# Changing a nanobody against arsenate reductase

The target is a glutaredoxin-dependent arsenate reductase from Bacteroidota. The site in question combines a helix face with several neighbouring loops, and the binder is a nanobody of 125 residues.

Target sequence: MAVKLYHNTRCSKSRDVCTILEKKKVKTEVIEYLKTPLTQKELKDLLKMLNMKASELVRKGEPLFKEKYQGKKLTEVQWIKALIENPILIERPIIVKDDKAIIGRPPEKVIEFLKK

Starting nanobody: EVQLVESGGGLVQPGGSLRLSCAASGVDYDIDTMGWFRQAPGKGREFVATHTKSYFDSRTNYADSVKGRFTISRDNAGNSVYLQMNSLRAEDTAVYYCLFSDLDFGEDGGEYAYWGQGTQVTVSS

Predicted complex (target, then binder):
Amino acid sequence: MAVKLYHNTRCSKSRDVCTILEKKKVKTEVIEYLKTPLTQKELKDLLKMLNMKASELVRKGEPLFKEKYQGKKLTEVQWIKALIENPILIERPIIVKDDKAIIGRPPEKVIEFLKK
Amino acid sequence: EVQLVESGGGLVQPGGSLRLSCAASGVDYDIDTMGWFRQAPGKGREFVATHTKSYFDSRTNYADSVKGRFTISRDNAGNSVYLQMNSLRAEDTAVYYCLFSDLDFGEDGGEYAYWGQGTQVTVSS
């Protein structure tokens, strides 16, 4: 029914997607995952809907990644733990509709996603 | 390799002007936010200004202490940021750090940002 938006208010691309949803009058549940941490189950469900491995959801450009994870070989389980403990590393925004999900980068991908 | 190169610092008299420049390199994604913090001797780092690129609109933000005197801008490619500092005062004396991030950073910090090495600005008679 409602679209879920995994949102970071400090991220311009996340705000751009929010604006698209508002302009199209899409009923949206906003989840600020930096404030309300994802559970392991929630993250695994997202990865399944995105059809992604946890390692592919990691923002490798973050200073935190360079500091703690650069050059390390982590398992899928270890990456899931890392993303839950350090949610800034999770790629954003994530939009969920009808058990399907995309990463809204670039934001206009959301327009086509909403048509399905 | 990510690099930030600041320039434009120096010694200036009160009421004078300086223009700081900063270029980011080694980044293979669009930089969302660039900006400036400063650190005066014996004090903590203080937010100065940010410029955030957006699909719909660009945003600027300034510390209250510099509003009306400082202007932040970016080049068309978005990998360089500038700080025009006018009507400089003794209290503007500090090391000025360039930052960039995929997040807005305001007064509550650039904790998720890349930081430059800093450039000294000294306002003295």
């Amino acid at each position: 029914m409602a679209v879920k938006l995994y949102h970071n208010t400090r991220c311009s691309k996340s705000r751009d997607v929010c604006t698209i949803l508002e302009k199209k009058k899409v009923k949206t549940e906003v989840i600020e995952y930096l404030k309300t941490p994802l559970t392991q189950k929630e993250l695994k469900d997202l990865l399944k809907m995105l059809n992604m491995k946890a390692s592919e959801l990691v923002r490798k450009g973050e200073p935190l990644f360079k500091e703690k994870y650069q050059g390390k070989k982590l398992t899928e389980v270890q990456w899931i733990k890392a993303l839950i403990e350090n949610p800034i590393l999770i790629e954003r925004p994530i939009i969920v509709k009808d058990d399907k999900a995309i990463i809204g980068r670039p934001p206009e991908k959301v327009i086509e996603f909403l048509k399905k | 390799e990510v690099q930030l190169v600041e320039s434009g610092g120096g010694l200036v008299q009160p009421g004078g002007s300086l223009r700081l420049s900063c270029a980011a390199s080694g980044v293979d994604y669009d930089i969302d936010t660039m900006g400036w913090f400063r650190q005066a001797p014996g004090k903590g780092r203080e937010f100065v200004a940010t410029h955030t690129k957006s699909y719909f609109d660009s945003r600027t933000n300034y510390a209250d202490s510099v509003k009306g005197r400082f202007t932040i801008s970016r080049d068309n490619a978005g990998n360089s940021v500038y700080l025009q500092m006018n009507s400089l005062r003794a209290e503007d004396t500090a090391v000025y750090y360039c930052l960039f991030s995929d997040l807005d950073f305001g007064e509550d910090g650039g904790e998720y940002a890349y930081w430059g090495q800093g450039t000294q600005v000294t306002v003295s008679s």

Numbering runs sequentially along each chain and follows no antibody scheme. The target's helix presents Ser12, Arg15, Asp16, Thr19 and Ile20, and its loops supply Arg10, Cys11, Arg59, Gly61 and Arg92, with Pro63 and Ile88 on other helical segments.

Nothing here is measured: all structures and outcomes are computed predictions. Each mutant is made from, and compared with, the best design so far, called the template.

1. Asp32 to Ile changes a CDR1 residue that rests against target Ser12 and hydrogen-bonds to its side chain and backbone. The predicted binding outlook is negative. The mutant has no reliable pose, but a plausible reason is that a hydrocarbon side chain cannot replace those hydrogen bonds.

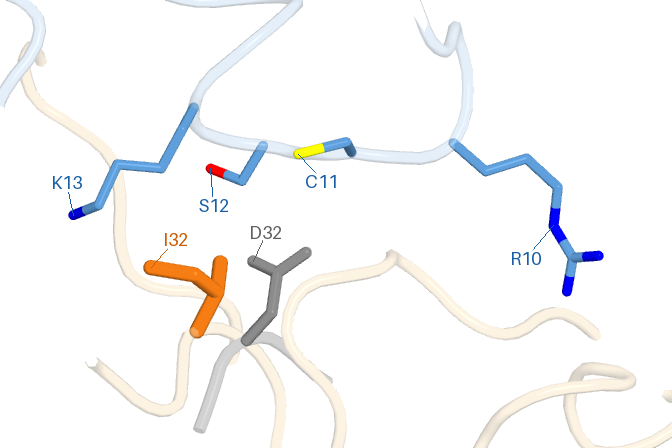
Asp32 to Ile near target Arg10, Cys11, Ser12 and Lys13, with the old side chain gray, the new one orange and target residues blue. These views use one predicted model apiece and draw its polar contacts as dashes; the text counts only contacts that most of the models share.

2. Arg59 to Ser, in the binder's CDR2, removes a positive charge lying close to target Arg15. With this change, predicted binding appears unaffected, and the template stays. The serine finds no lasting partner, and binder Asp104 stops packing against target Arg10. The repulsion may be too weak to matter, or the lost packing may offset its relief.

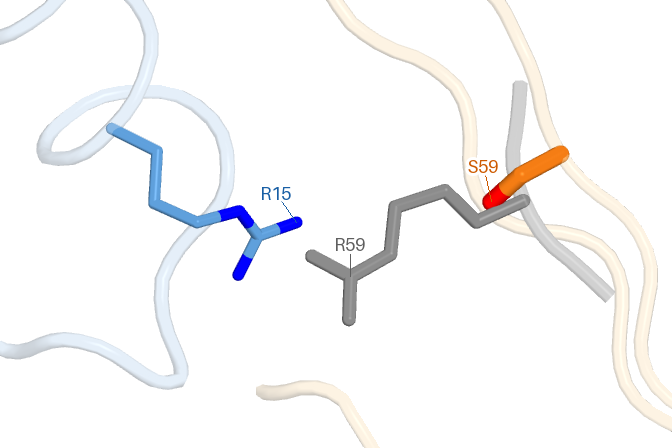
Binder Arg59 to Ser beside target Arg15.

3. Asp102 to Glu and Tyr114 to Met come together in CDR3. The aspartate forms salt bridges with target Arg59, Arg92 and Arg105, while the tyrosine hydrogen-bonds to the backbone of target Gly61 and lies against Pro63. The mutant is predicted to bind less strongly than the template. Its placement is uncertain, and the longer acid, the missing phenol or both could be responsible.

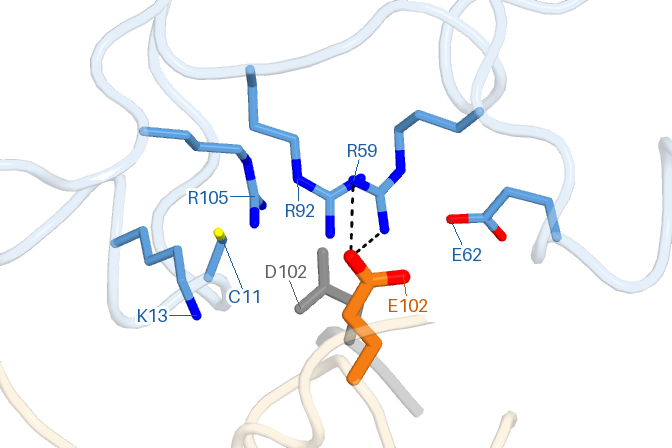
Asp102 to Glu among target Arg59, Glu62, Arg92 and Arg105.

4. Leu103 to Ile reshapes a CDR3 side chain nestled among target Arg10, Cys11, Ile88 and Arg92. Modelled engagement of the target intensifies, and this mutant becomes the template. Isoleucine keeps only the Arg10 and Cys11 contacts, while the backbone of binder Asp30 gains a hydrogen bond to target Lys13. Branching nearer the backbone may steady the loop, though the contacts alone do not explain the gain.

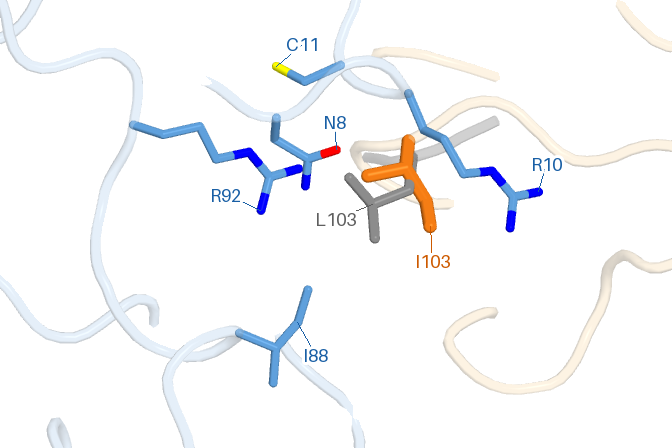
Leu103 to Ile among target Arg10, Cys11, Ile88 and Arg92.

5. Asp32 to Glu lengthens the acid that hydrogen-bonds to target Ser12 by one methylene. The computed outlook for binding is strongly negative. No dependable pose emerges. The site may accommodate a negative charge at aspartate's reach but not farther out, where its polar partners might not repay the loss of water.

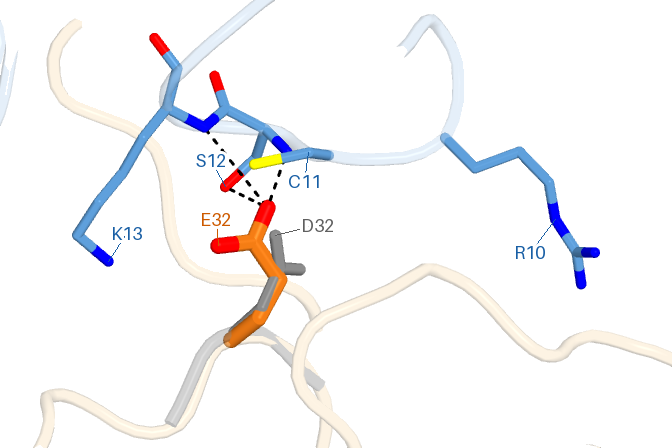
Asp32 to Glu near target Arg10, Cys11, Ser12 and Lys13.

6. Asp28 to Glu is paired with Asp32 to Glu. The first aspartate only grazes target Gly61, and the second bonds to target Ser12. With both changes, predicted binding appears greatly diminished, and the complex cannot be modelled with confidence. Glu32 alone gives a large loss, so the change at binder position 28 offers no evident rescue.

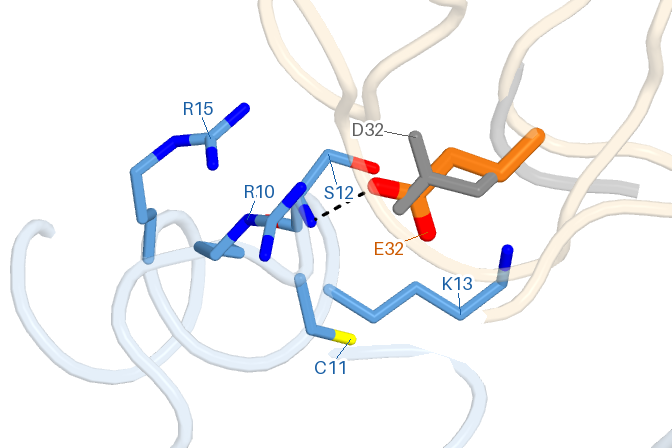
Asp32 to Glu in the double mutant, near target Arg10, Ser12 and Arg15.

7. Ser54 to Gln enlarges a CDR2 residue that hydrogen-bonds to target Asp16. This mutant is expected to bind less strongly than the template. Its contacts are unresolved. Glutamine can also donate a hydrogen bond, but it is probably too long for a gap that suits a small hydroxyl.

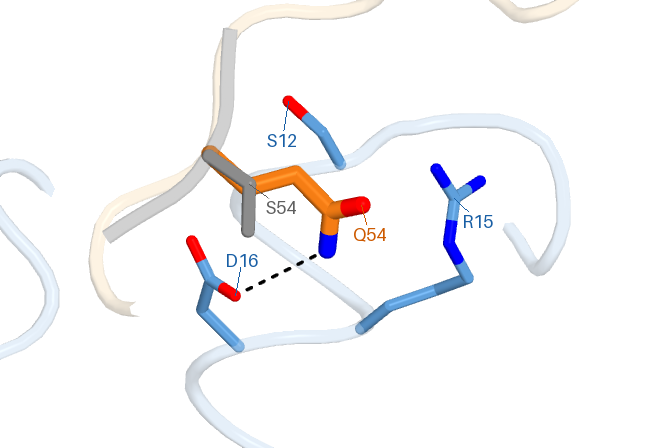
Ser54 to Gln beside target Ser12, Arg15 and Asp16.

8. Phe56 to Thr removes a CDR2 ring lying across target Asp16, Thr19 and Ile20. Predicted engagement persists about unchanged, so the template keeps phenylalanine. Threonine hydrogen-bonds to target Asp16, and nearby contacts shift: binder Ser54 meets target Ser12, binder Tyr55 trades target Glu108 for Lys13, and binder Asp30 and Asp102 lose their bonds to that lysine. The new interactions plausibly balance the lost ones.

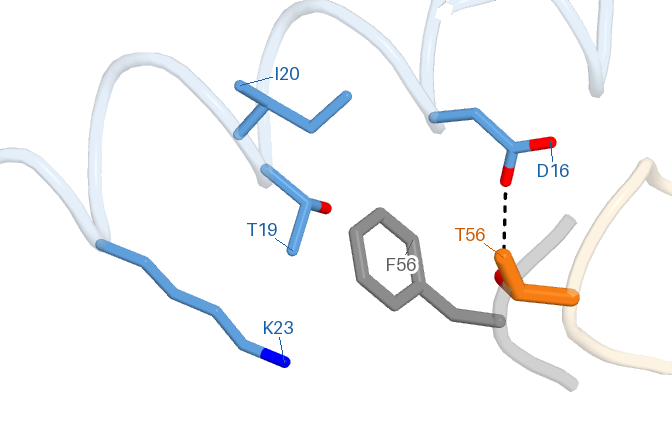
Phe56 to Thr against target Asp16, Thr19, Ile20 and Lys23.

9. Phe56 to Gln puts a flexible amide in place of the same ring on the target helix. The predicted binding outlook is strongly negative. With no trustworthy pose to inspect, one inference is that glutamine supplies neither the ring's broad packing nor threonine's short-range hydrogen bond.

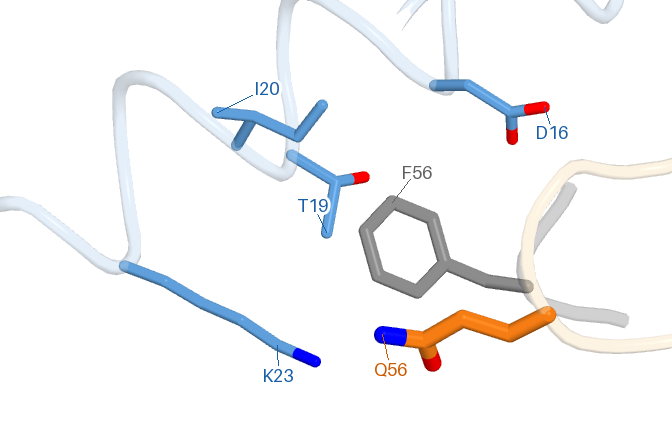
Phe56 to Gln against target Asp16, Thr19, Ile20 and Lys23.

10. Tyr29 to Arg adds a charge to CDR1 where the tyrosine leans on target Gly61. In its presence, modelled binding appears unaffected, and the change is not kept. The arginine forms a salt bridge with target Glu91 but also approaches target Arg59 and Arg105, so attraction and repulsion may cancel. Gains and losses elsewhere are also mixed.

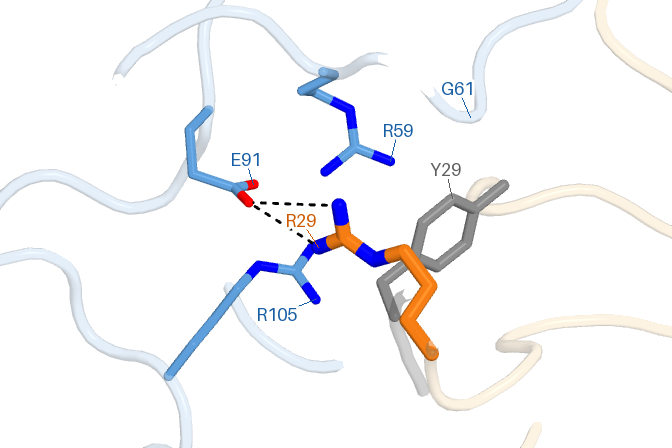
Tyr29 to Arg among target Arg59, Gly61, Glu91 and Arg105.

11. Asp104 to Gln and Phe105 to Tyr alter adjacent CDR3 residues. The aspartate holds target Arg10 through backbone hydrogen bonds and packing, and forms a salt bridge with target Arg15; the phenylalanine only brushes Arg10. The mutant is predicted to bind far less strongly than the template and has no settled pose. Loss of the salt bridge is the natural suspect, although neither change is tested alone.

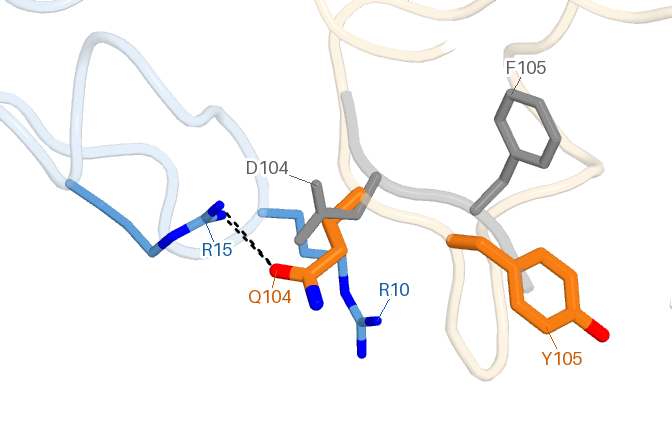
Asp104 to Gln and Phe105 to Tyr beside target Arg10 and Arg15.

12. Asp32 to Leu and Ile103 to Trp replace, respectively, the partner of target Ser12 and the side chain touching target Arg10 and Cys11. Computed engagement wanes. The new contacts cannot be read reliably. Leucine's side chain cannot hydrogen-bond and tryptophan may crowd the target loop, but their effects cannot be separated.

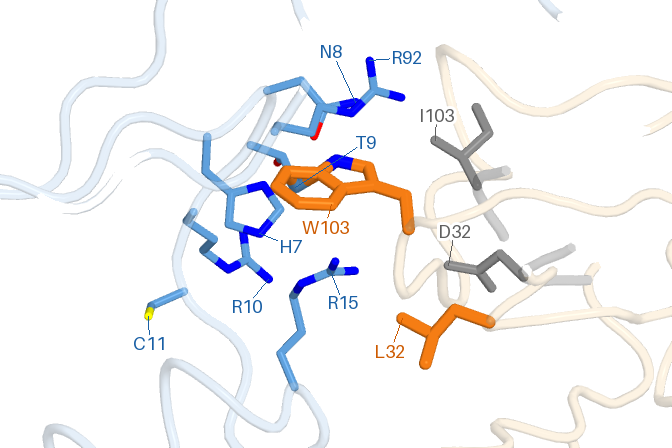
Ile103 to Trp and Asp32 to Leu near target Asn8, Arg10, Cys11, Arg15 and Arg92.

13. Tyr29 to Trp enlarges the ring resting on target Gly61. The predicted outlook for binding is neutral, and the template stands. Tryptophan rests on the same glycine and gains nothing else, which suggests that extra aromatic surface has little to do here.

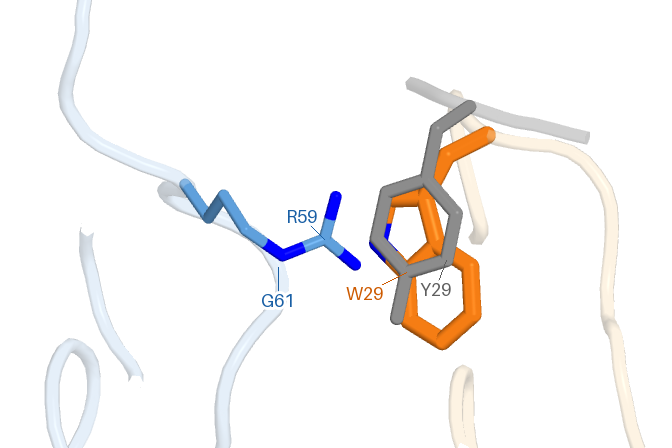
Tyr29 to Trp beside target Arg59 and Gly61.

14. Asp32 to Gln exchanges the acid bonded to target Ser12 for a longer, neutral amide. With this change, predicted binding appears enhanced, and Gln32 joins Ile103 in the template. Glutamine keeps the Ser12 interactions, adds a hydrogen bond to the backbone of target Arg10 and touches Cys11. Binder Ile103 reaches target Ile88, although the bonds from binder Asp30 and Asp102 to target Lys13 disappear. Since the similarly sized glutamate fares badly, the benefit probably depends on an uncharged group that can donate hydrogen bonds as well as accept them.

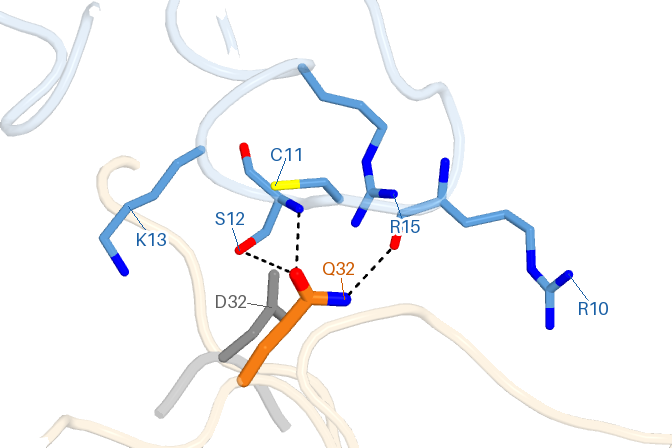
Asp32 to Gln near target Arg10, Cys11 and Ser12.

15. Tyr29 to Ser comes with Gly110 to Ala. In this template the tyrosine hydrogen-bonds to the backbone of target Gly61, and the CDR3 glycine has no regular target partner. The mutant is predicted to bind more strongly than the template, and both changes carry forward. Neither new residue makes a lasting target contact, binder Asp102 now sits near the like-charged target Glu62, and binder Asp104 loses a hydrogen bond to target Arg10. These contacts do not explain the gain, and neither change can take sole credit.

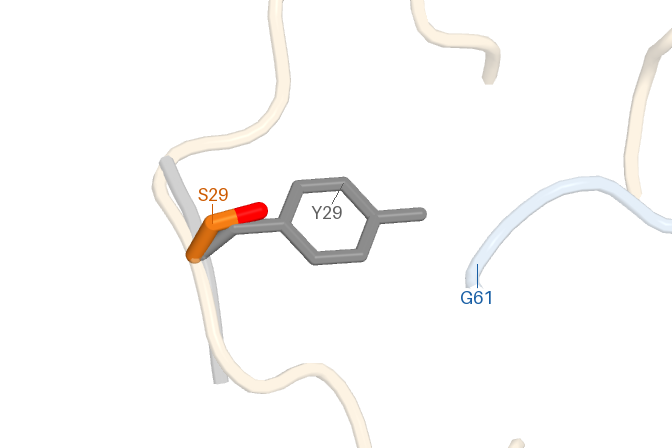
Tyr29 to Ser beside target Gly61.

16. Ile103 to Asp puts an acid where the isoleucine lies against target Arg10 and Ile88. Modelled engagement wanes sharply. The aspartate hydrogen-bonds to target Asn8 and forms a salt bridge with Arg92, and further salt bridges appear elsewhere, but it loses target Ile88 and lies near target Glu62. Stripping water from a charge and giving up nonpolar packing probably cost more than the new bonds return.

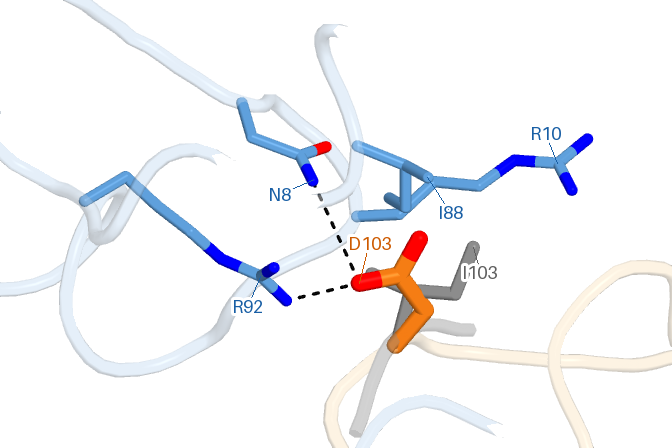
Ile103 to Asp among target Asn8, Arg10, Ile88 and Arg92.

17. Tyr114 to Ser shortens a residue that hydrogen-bonds to the backbone of target Gly61 and covers target Pro63 and Lys66. The computed binding outlook is strongly negative. Serine only skims Pro63, and new backbone hydrogen bonds from binder Asp104 and Asp108 to target Arg10 do not compensate. The ring seems to provide both a packing surface and the reach that positions the hydroxyl.

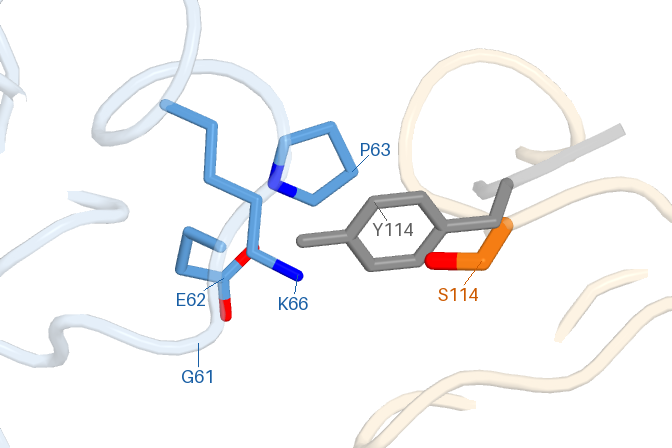
Tyr114 to Ser near target Gly61, Glu62, Pro63 and Lys66.

18. Ser54 to Thr adds a methyl to the hydrogen-bond partner of target Asp16, while Tyr112 to Ala removes a CDR3 ring from target Ile88. With the pair, predicted binding appears greatly diminished. No convincing pose is found, and crowding at the helix, lost packing or both may be the cause.

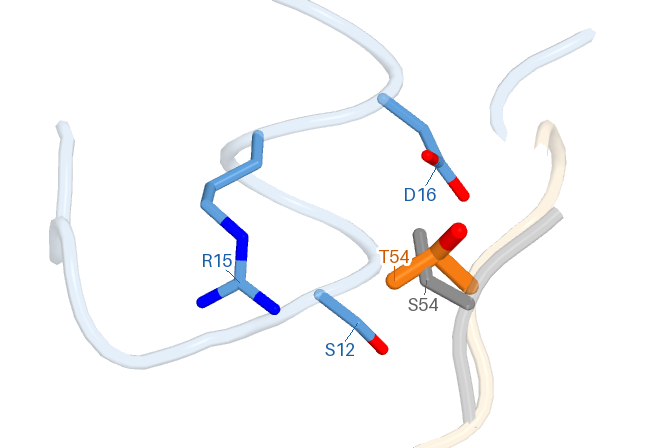
Ser54 to Thr beside target Ser12, Arg15 and Asp16.

The best design overall is mutant 15, which carries Tyr29 to Ser, Asp32 to Gln, Leu103 to Ile and Gly110 to Ala. It is predicted to bind far better than the starting nanobody, with moderate confidence in the modelled interface.

Final nanobody: EVQLVESGGGLVQPGGSLRLSCAASGVDSDIQTMGWFRQAPGKGREFVATHTKSYFDSRTNYADSVKGRFTISRDNAGNSVYLQMNSLRAEDTAVYYCLFSDIDFGEDGAEYAYWGQGTQVTVSS

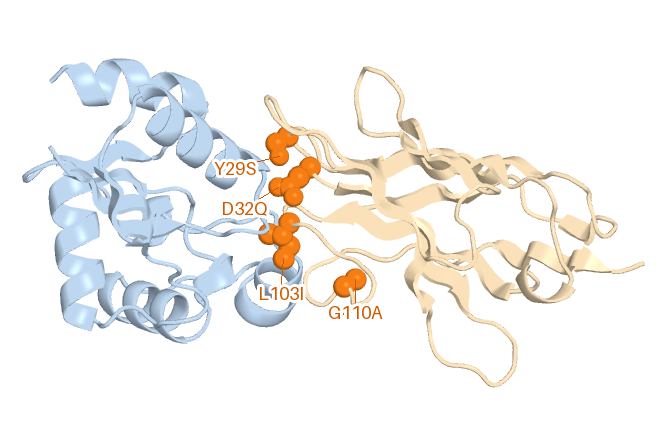
The whole final complex, with the target pale blue, the binder pale orange and side chains that differ from the start as orange spheres.

The predictions favor a binder that meets the target's Arg10 to Ser12 segment with a neutral amide, Gln32, and a compact hydrophobic side chain, Ile103. They also favor a tyrosine at binder position 114, spanning target Gly61, Pro63 and Lys66. Binder Asp102 and Asp104 pair with target Arg59 and Arg15, and binder Tyr112 covers target Ile88. All three look worth keeping, though that evidence comes only from double mutants.

Along the target helix, the predictions favor a small serine at binder position 54 and either phenylalanine or threonine at 56. Binder position 29 tolerates varied side chains, and 59 accepts serine in place of arginine. The binder changes to avoid are glutamate or a purely hydrophobic residue at 32, glutamine at 54 or 56, aspartate at 103 and loss of the ring at 114. Although the site is rich in arginine, additional salt bridges do not by themselves improve predicted binding: each side chain's length, shape and hydrogen bonding have to suit its own patch of the target.